# Fitting a nanobody to a CENP-V/GFA domain

How do you grip a surface where oily side chains sit among charged ones? This site on a CENP-V/GFA domain-containing protein from Sphingomonadaceae offers isoleucine, valine and phenylalanine on its strands, with lysine, arginine and glutamate close by. A binder has to cover the nonpolar groups while leaving the charges either water or a partner.

Target sequence: MMLAGGCHCGAIRYEVASLPDRHSLCHCSDCRRSAGAPFVAWAIFPEADVTILAGTPKVRASSEHGRRHFCPDCGTGLFYTSAAIFPGLIDVQTATLDDPDAVPAPSAHIQVAERIGWIRDAHHLPEFERYPGPED

Starting nanobody (VHH): EVQLQESGGGLVQAGGSLRLSCAASGRTDNIQAMGWFRQAPGKEREFVAEIFWEDDETYYADSVKGRFTISRDNAKNTVYLQMNSLKPEDTAVYYCAALGTTQTITIYWGQGTQVTVSS

This is the structural model for those sequences.
Amino acid sequence: MMLAGGCHCGAIRYEVASLPDRHSLCHCSDCRRSAGAPFVAWAIFPEADVTILAGTPKVRASSEHGRRHFCPDCGTGLFYTSAAIFPGLIDVQTATLDDPDAVPAPSAHIQVAERIGWIRDAHHLPEFERYPGPED
Amino acid sequence: EVQLQESGGGLVQAGGSLRLSCAASGRTDNIQAMGWFRQAPGKEREFVAEIFWEDDETYYADSVKGRFTISRDNAKNTVYLQMNSLKPEDTAVYYCAALGTTQTITIYWGQGTQVTVSS
């Protein structure tokens, strides 16, 4: 089974040849700041299962152990690796898949010690299919 | 495929210095970073130092800052780790690592070189 994904501008394309071992929502401050988002969805795969089809991600250290891979043209974060913590494995930001619903849903929130407090109850907020109107 | 060969390990007294070398061969055109990890008996492998190819940006573990210096020779795809003011706690097998990111995201590992710091 092949799942495809890429960055916002299309310069980097990748594919994944398997379903993930884990799919998690990470709330740590490093993930939040790196993505500019309240949490990041990660699915972890063996190195051999992730293939770059186009482009070359840039890599930077975000912490002693974490290495973040992103598109140098548009800034989209794609992968996370850690040789010390996850040897032989690659975390993929599942929001960058062409069809994120093709992977099993996340099974856990992790790093909730750093979770933004209002995210806990975000599923109770009113929902609007598009932009809310002035009377909403 | 990338192959890494470490050299320069050995026995040294506390306070001494050693310089490790790691030469990369094979398909080296997609290496974006090289660095060093170490593993003491009974402990997990830990990060030591890394240098990025694009801009020579370096990153160090807190335990070695100010004592170790990573550098490279771009023409030979070789990185060096200058280890000064060595302590017994630095005793470990030191592994060279290289990060390739073009077709796959792969971390390549060397065989390791022993560093032993005696009191």

Numbering runs sequentially along each chain, with no antibody scheme. Every structure and outcome here comes from computation rather than experiment. Each variant is compared with the parent, the best design so far, which changes only where stated.

## CDR3 and CDR2 along the target's strands

Binder I105, in CDR3, rests against target I52, F79 and I90. Would I105->F hurt the binder's grip?

Result: Yes, it is predicted to weaken binding. No reliable pose emerges, but a rigid ring may be too bulky for this nonpolar patch.

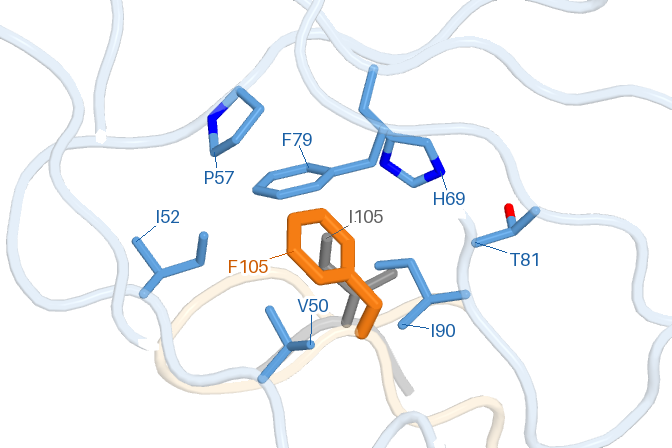
I105->F, with the old side chain gray, the new one orange and target residues, including I52, F79 and I90, blue. These views use one predicted model apiece and draw its polar contacts as dashes; the text goes by what most predictions agree on, which may be fewer bonds.

Binder F52, in CDR2, lies across target V59, R60 and A61. True or false: F52->W changes binding very little?

Result: False; predicted binding deteriorates. The complex cannot be modelled with confidence, so it is only an inference that the larger ring fits poorly.

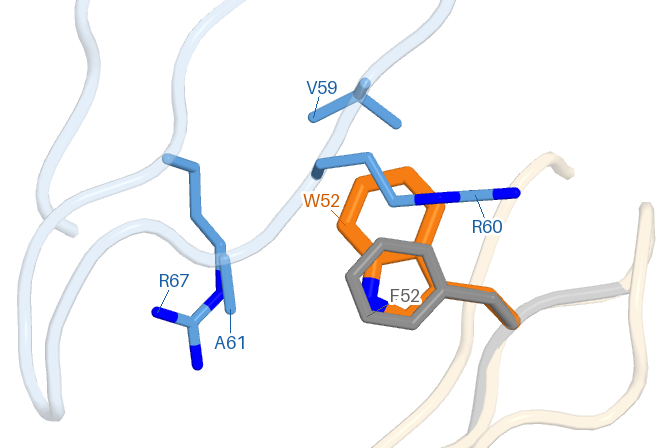
F52->W laid onto the parent's pose, with target V59, R60, A61 and R67.

Binder T101, in CDR3, only grazes target I52, T56, P57 and H69. What is the call on T101->I: keep, cut or indifferent?

Result: Keep; computed binding improves, and this becomes the parent. Isoleucine retains those light contacts and also brushes target V59, while binder Q32 loses its hydrogen bond to the backbone of target P57. Trading a hydroxyl for hydrocarbon plausibly suits these partly oily surroundings.

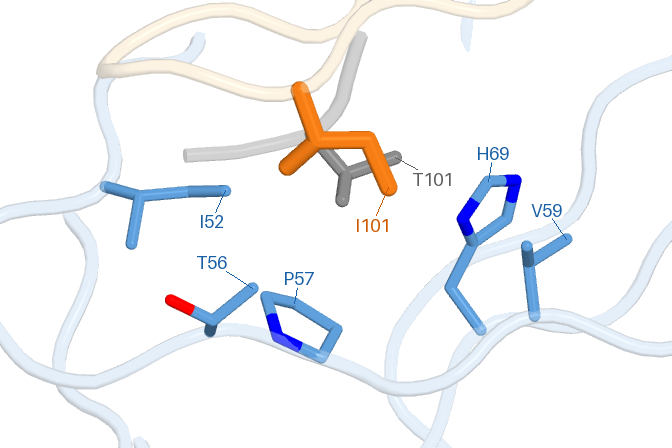
T101->I with target I52, T56, P57, V59 and H69.

In this new parent, binder F52 still covers target V59, R60 and A61. Is F52->W now expected to enhance affinity or reduce it?

Result: It is expected to reduce it sharply, with no trustworthy pose. The change in CDR3 apparently does nothing to accommodate tryptophan.

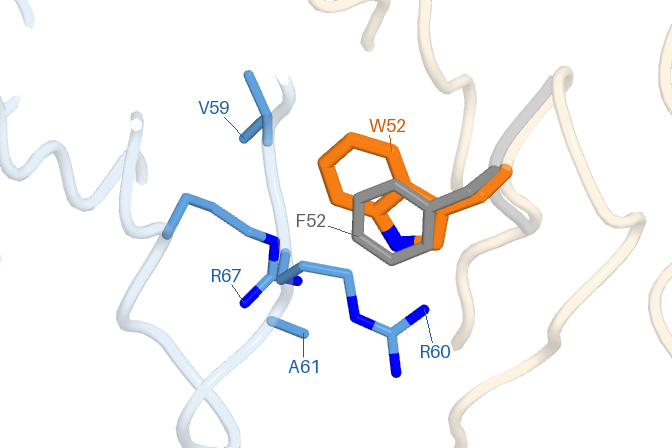
F52->W with target V59, R60, A61 and R67.

Binder E57, in CDR2, forms a salt bridge with target R60. Does E57->D make a better, worse or equivalent binder?

Result: About equivalent in the prediction, so the parent stays. The shorter aspartate makes no lasting contact with the target, which suggests that the bridge contributes little, as is common for ion pairs exposed to water.

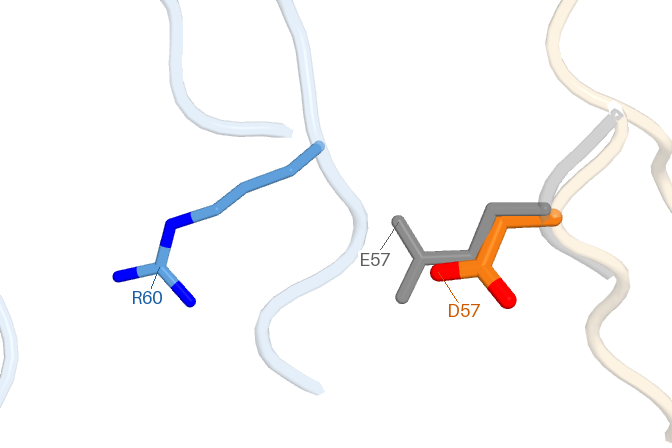
E57->D with target R60.

Binder I105 now nestles among target I52, H69, F79 and I90. Is I105->L predicted to bind more strongly?

Result: No, it is predicted to bind far more weakly, and its placement is uncertain. Leucine matches isoleucine in size but branches one carbon farther from the backbone, so shape seems to matter beyond oiliness alone.

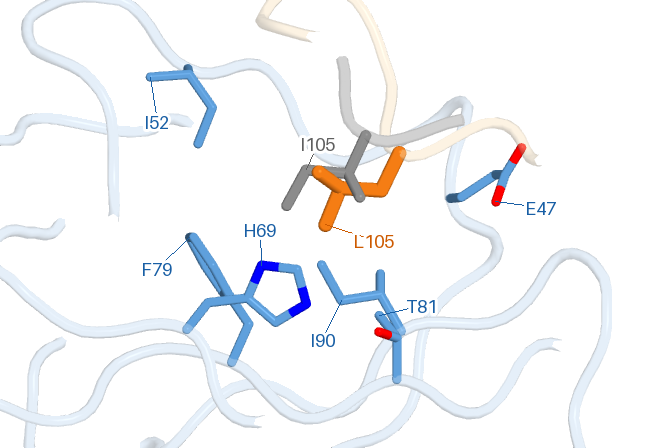
I105->L with target residues including I52, H69, F79 and I90.

## The edge at target T81 and A83

Binder I107, late in CDR3, leans on target A83. Would I107->Y loosen the binder's hold?

Result: No, the modelled hold improves, and this variant becomes the parent. Tyrosine lies against both target T81 and A83 and hydrogen-bonds to T81. A ring with a polar tip seems well matched to a small nonpolar side chain beside a hydroxyl-bearing one.

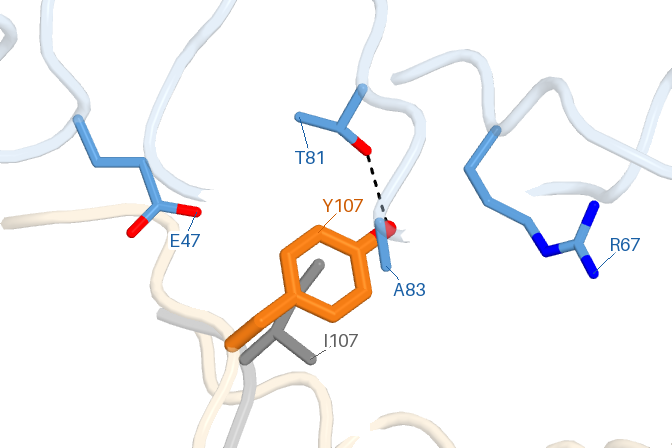
I107->Y with target E47, R67, T81 and A83.

Y107->F removes the hydroxyl from the binder tyrosine that touches target A83 and hydrogen-bonds to target T81. True or false: binding changes very little?

Result: False; computed binding worsens. Phenylalanine still meets target A83 but loses both the bond and the packing with T81. The hydroxyl may help seat the ring there.

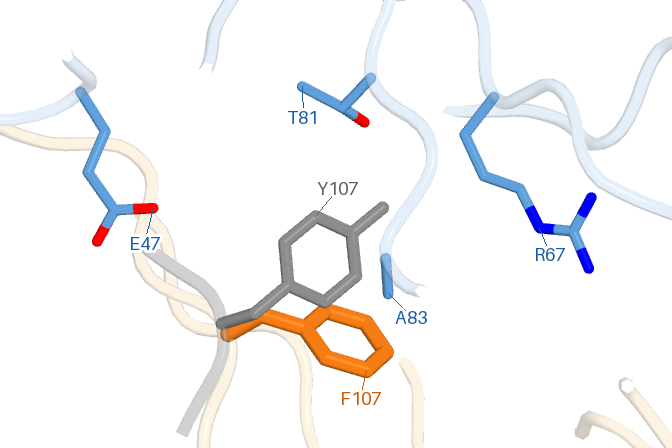
Y107->F with target E47, R67, T81 and A83.

## CDR2 and the middle of CDR3

Binder W53, in CDR2, has no persistent contact with the target. Is W53->L a keep, a cut or indifferent?

Result: Indifferent; predicted binding is roughly flat, and the parent retains tryptophan. Leucine does not engage the target either, which probably explains the tolerance.

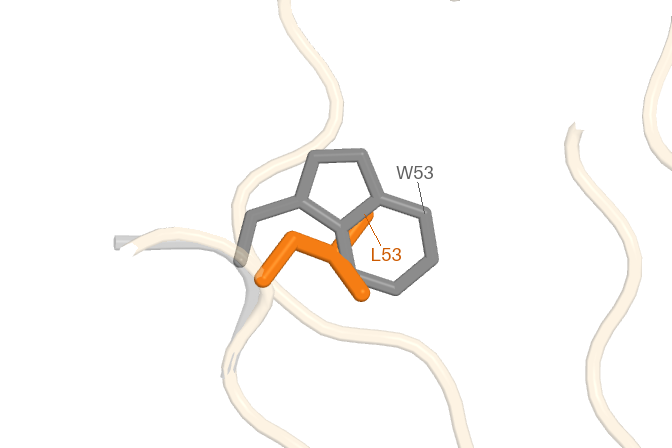
W53->L, with no target residue near enough to draw.

I105->R puts a positive charge where the binder's isoleucine meets target I52, H69, F79 and I90. Should we expect higher or lower affinity?

Result: Much lower affinity is expected. There is no dependable pose to inspect, but burying a long, charged side chain among mostly nonpolar ones is likely to be costly.

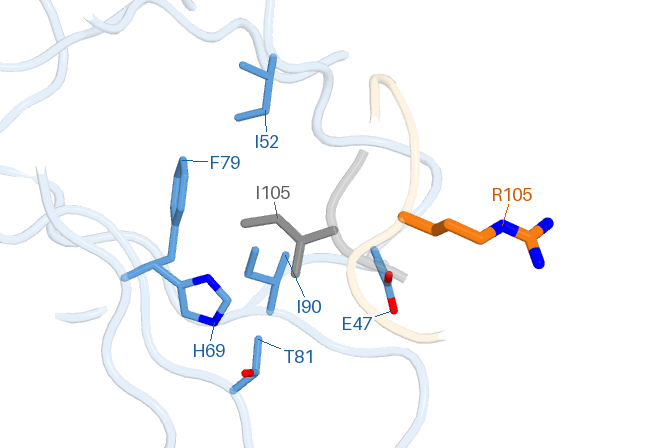
I105->R with target residues including I52, H69, F79 and I90.

Binder T104, in CDR3, makes only glancing contact with target E47 and V50. How does T104->P rate: better, worse or equivalent?

Result: A far worse binder by prediction, with no convincing pose. Proline restricts the backbone and removes its amide hydrogen. That could distort the stretch holding binder I105 and Q103, the latter of which pairs backbone to backbone with target I52.

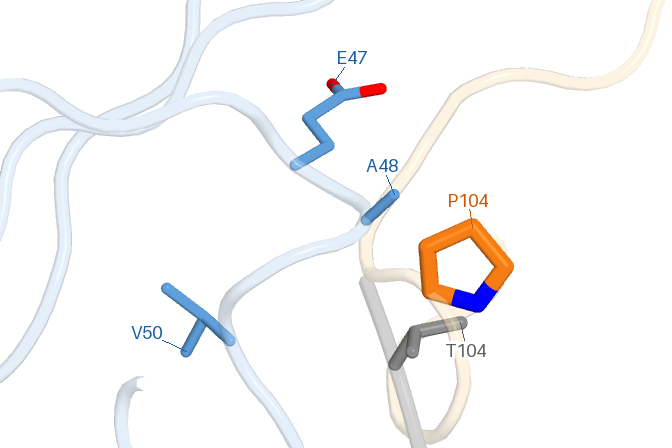
T104->P with target E47, A48 and V50.

With I101 and Y107 both in the parent, binder F52 still sits on target V59, R60 and A61. Is F52->W predicted to bind more strongly here?

Result: No, modelled binding is much weaker, again without a reliable pose. Losses in three backgrounds point to a local problem with the larger ring.

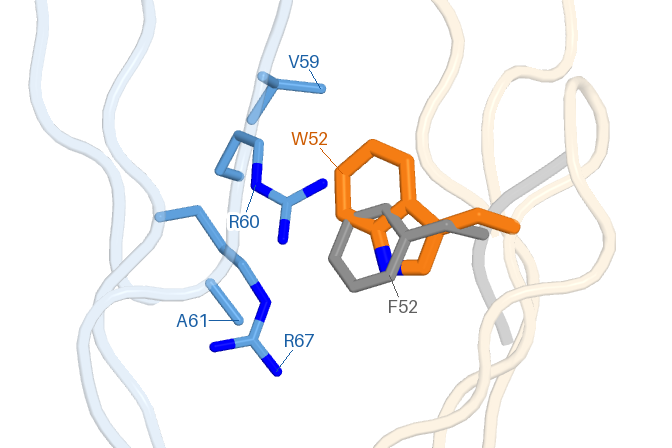
F52->W beside target V59, R60, A61 and R67.

Binder T106, in CDR3, just reaches target E47. Would T106->I hurt the grip?

Result: Yes, it weakens predicted binding, even though isoleucine now presses against target E47. Hydrocarbon beside a carboxylate may displace water without offering a hydrogen bond in return.

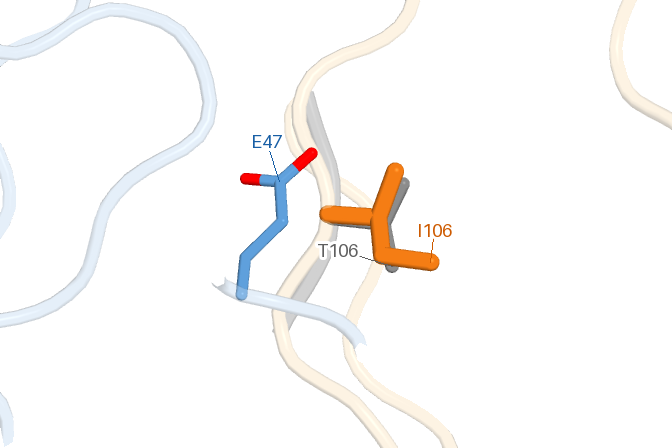
T106->I with target E47.

## Around the rim of the interface

Binder Y59, in CDR2, lies against target S63 and E64 in this parent and hydrogen-bonds to the E64 backbone. True or false: Y59->D makes little difference?

Result: False; binding is predicted to deteriorate. Aspartate touches target A61 and forms a salt bridge with target R67, which binder F52 now also contacts. These gains apparently do not repay the loss of tyrosine's hold on the target loop.

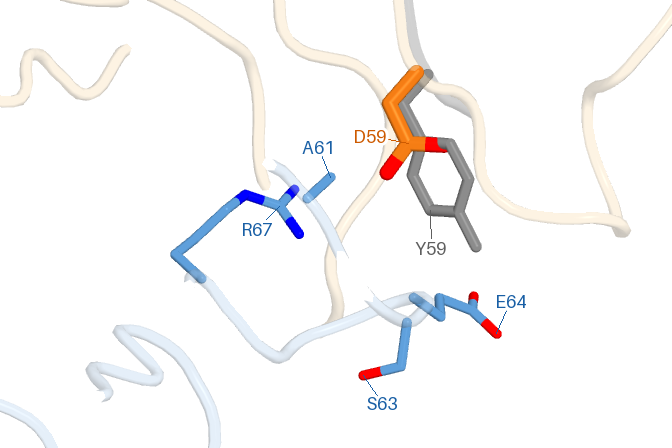
Y59->D with target A61, S63, E64 and R67.

Binder Y107 spans target T81 and A83, with a hydrogen bond to T81. What is the call on Y107->T: keep, cut or indifferent?

Result: Cut; computed binding worsens. Threonine only skims target E47 and A83. It has a hydroxyl but seems too short to deliver it to target T81.

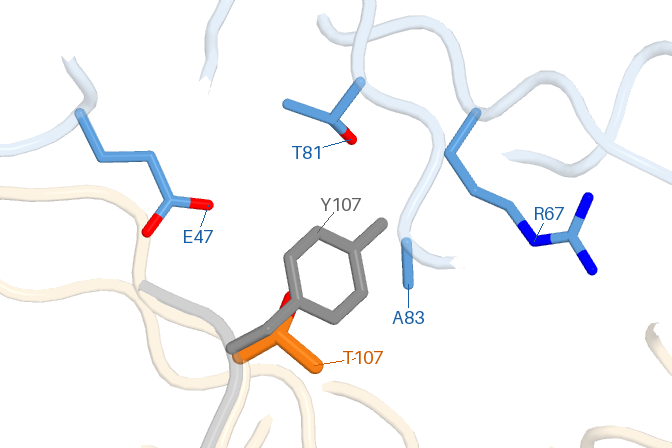
Y107->T with target E47, R67, T81 and A83.

Binder T102, in CDR3, lightly brushes target I52. Is T102->G expected to enhance affinity or reduce it?

Result: It is expected to enhance it, and the replacement is carried forward. Contact with target I52 stays marginal, so local packing does not explain the gain. Binder Y107 picks up a backbone hydrogen bond to target E47, perhaps because glycine's flexibility lets the loop settle differently.

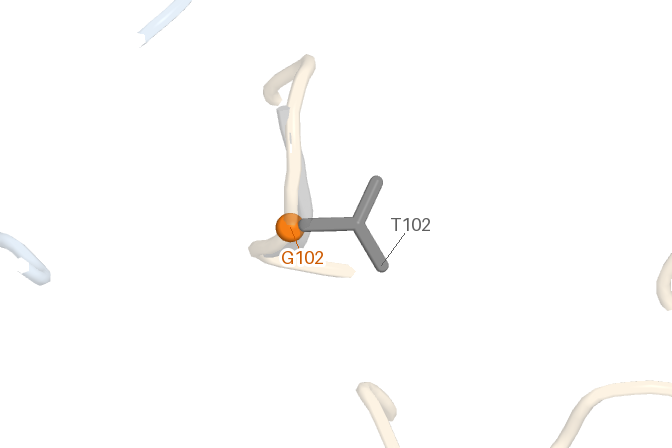
T102->G, with no target residue near enough to draw.

## The whole interface

The best design combines T101->I/T102->G/I107->Y. It is predicted to bind far better than the starting nanobody, though confidence in its modelled interface is only moderate.

Final sequence: EVQLQESGGGLVQAGGSLRLSCAASGRTDNIQAMGWFRQAPGKEREFVAEIFWEDDETYYADSVKGRFTISRDNAKNTVYLQMNSLKPEDTAVYYCAALGIGQTITYYWGQGTQVTVSS

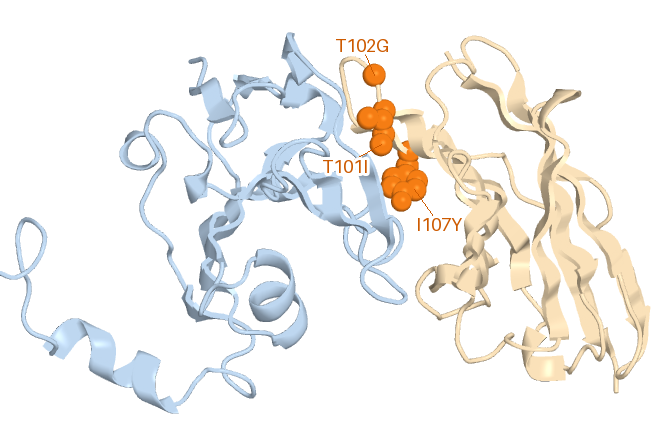
The final complex, with the target pale blue, the binder pale orange and the side chains that differ from the start as orange spheres.

What does this target want? The predictions favor a CDR3 anchored by isoleucine at 105, set against target I52, H69, F79 and I90, with binder Q103 bonded to the backbone of target I52. They favor isoleucine at 101, which joins binder L99 on target V59, and glycine at 102. At binder position 107, tyrosine beats isoleucine, phenylalanine and threonine. It covers target T81 and A83, although its hydrogen bond to T81 is not seen in the final model.

In CDR2, the predictions favor keeping phenylalanine at 52 and tyrosine at 59, while positions 53 and 57 each tolerate the one replacement tried. Binder E50 and E54 pair with target R67 and K58, respectively. In the framework, F37 and W109 meet target A83 and F47 meets target E64. No variant tests these salt bridges or framework contacts.

The things to avoid in the binder are a different shape or a charge at 105, tryptophan at 52, proline at 104, isoleucine at 106 and aspartate at 59. The last two both form new contacts yet lower predicted binding, so each contact gained has to be weighed against what the old residue provides.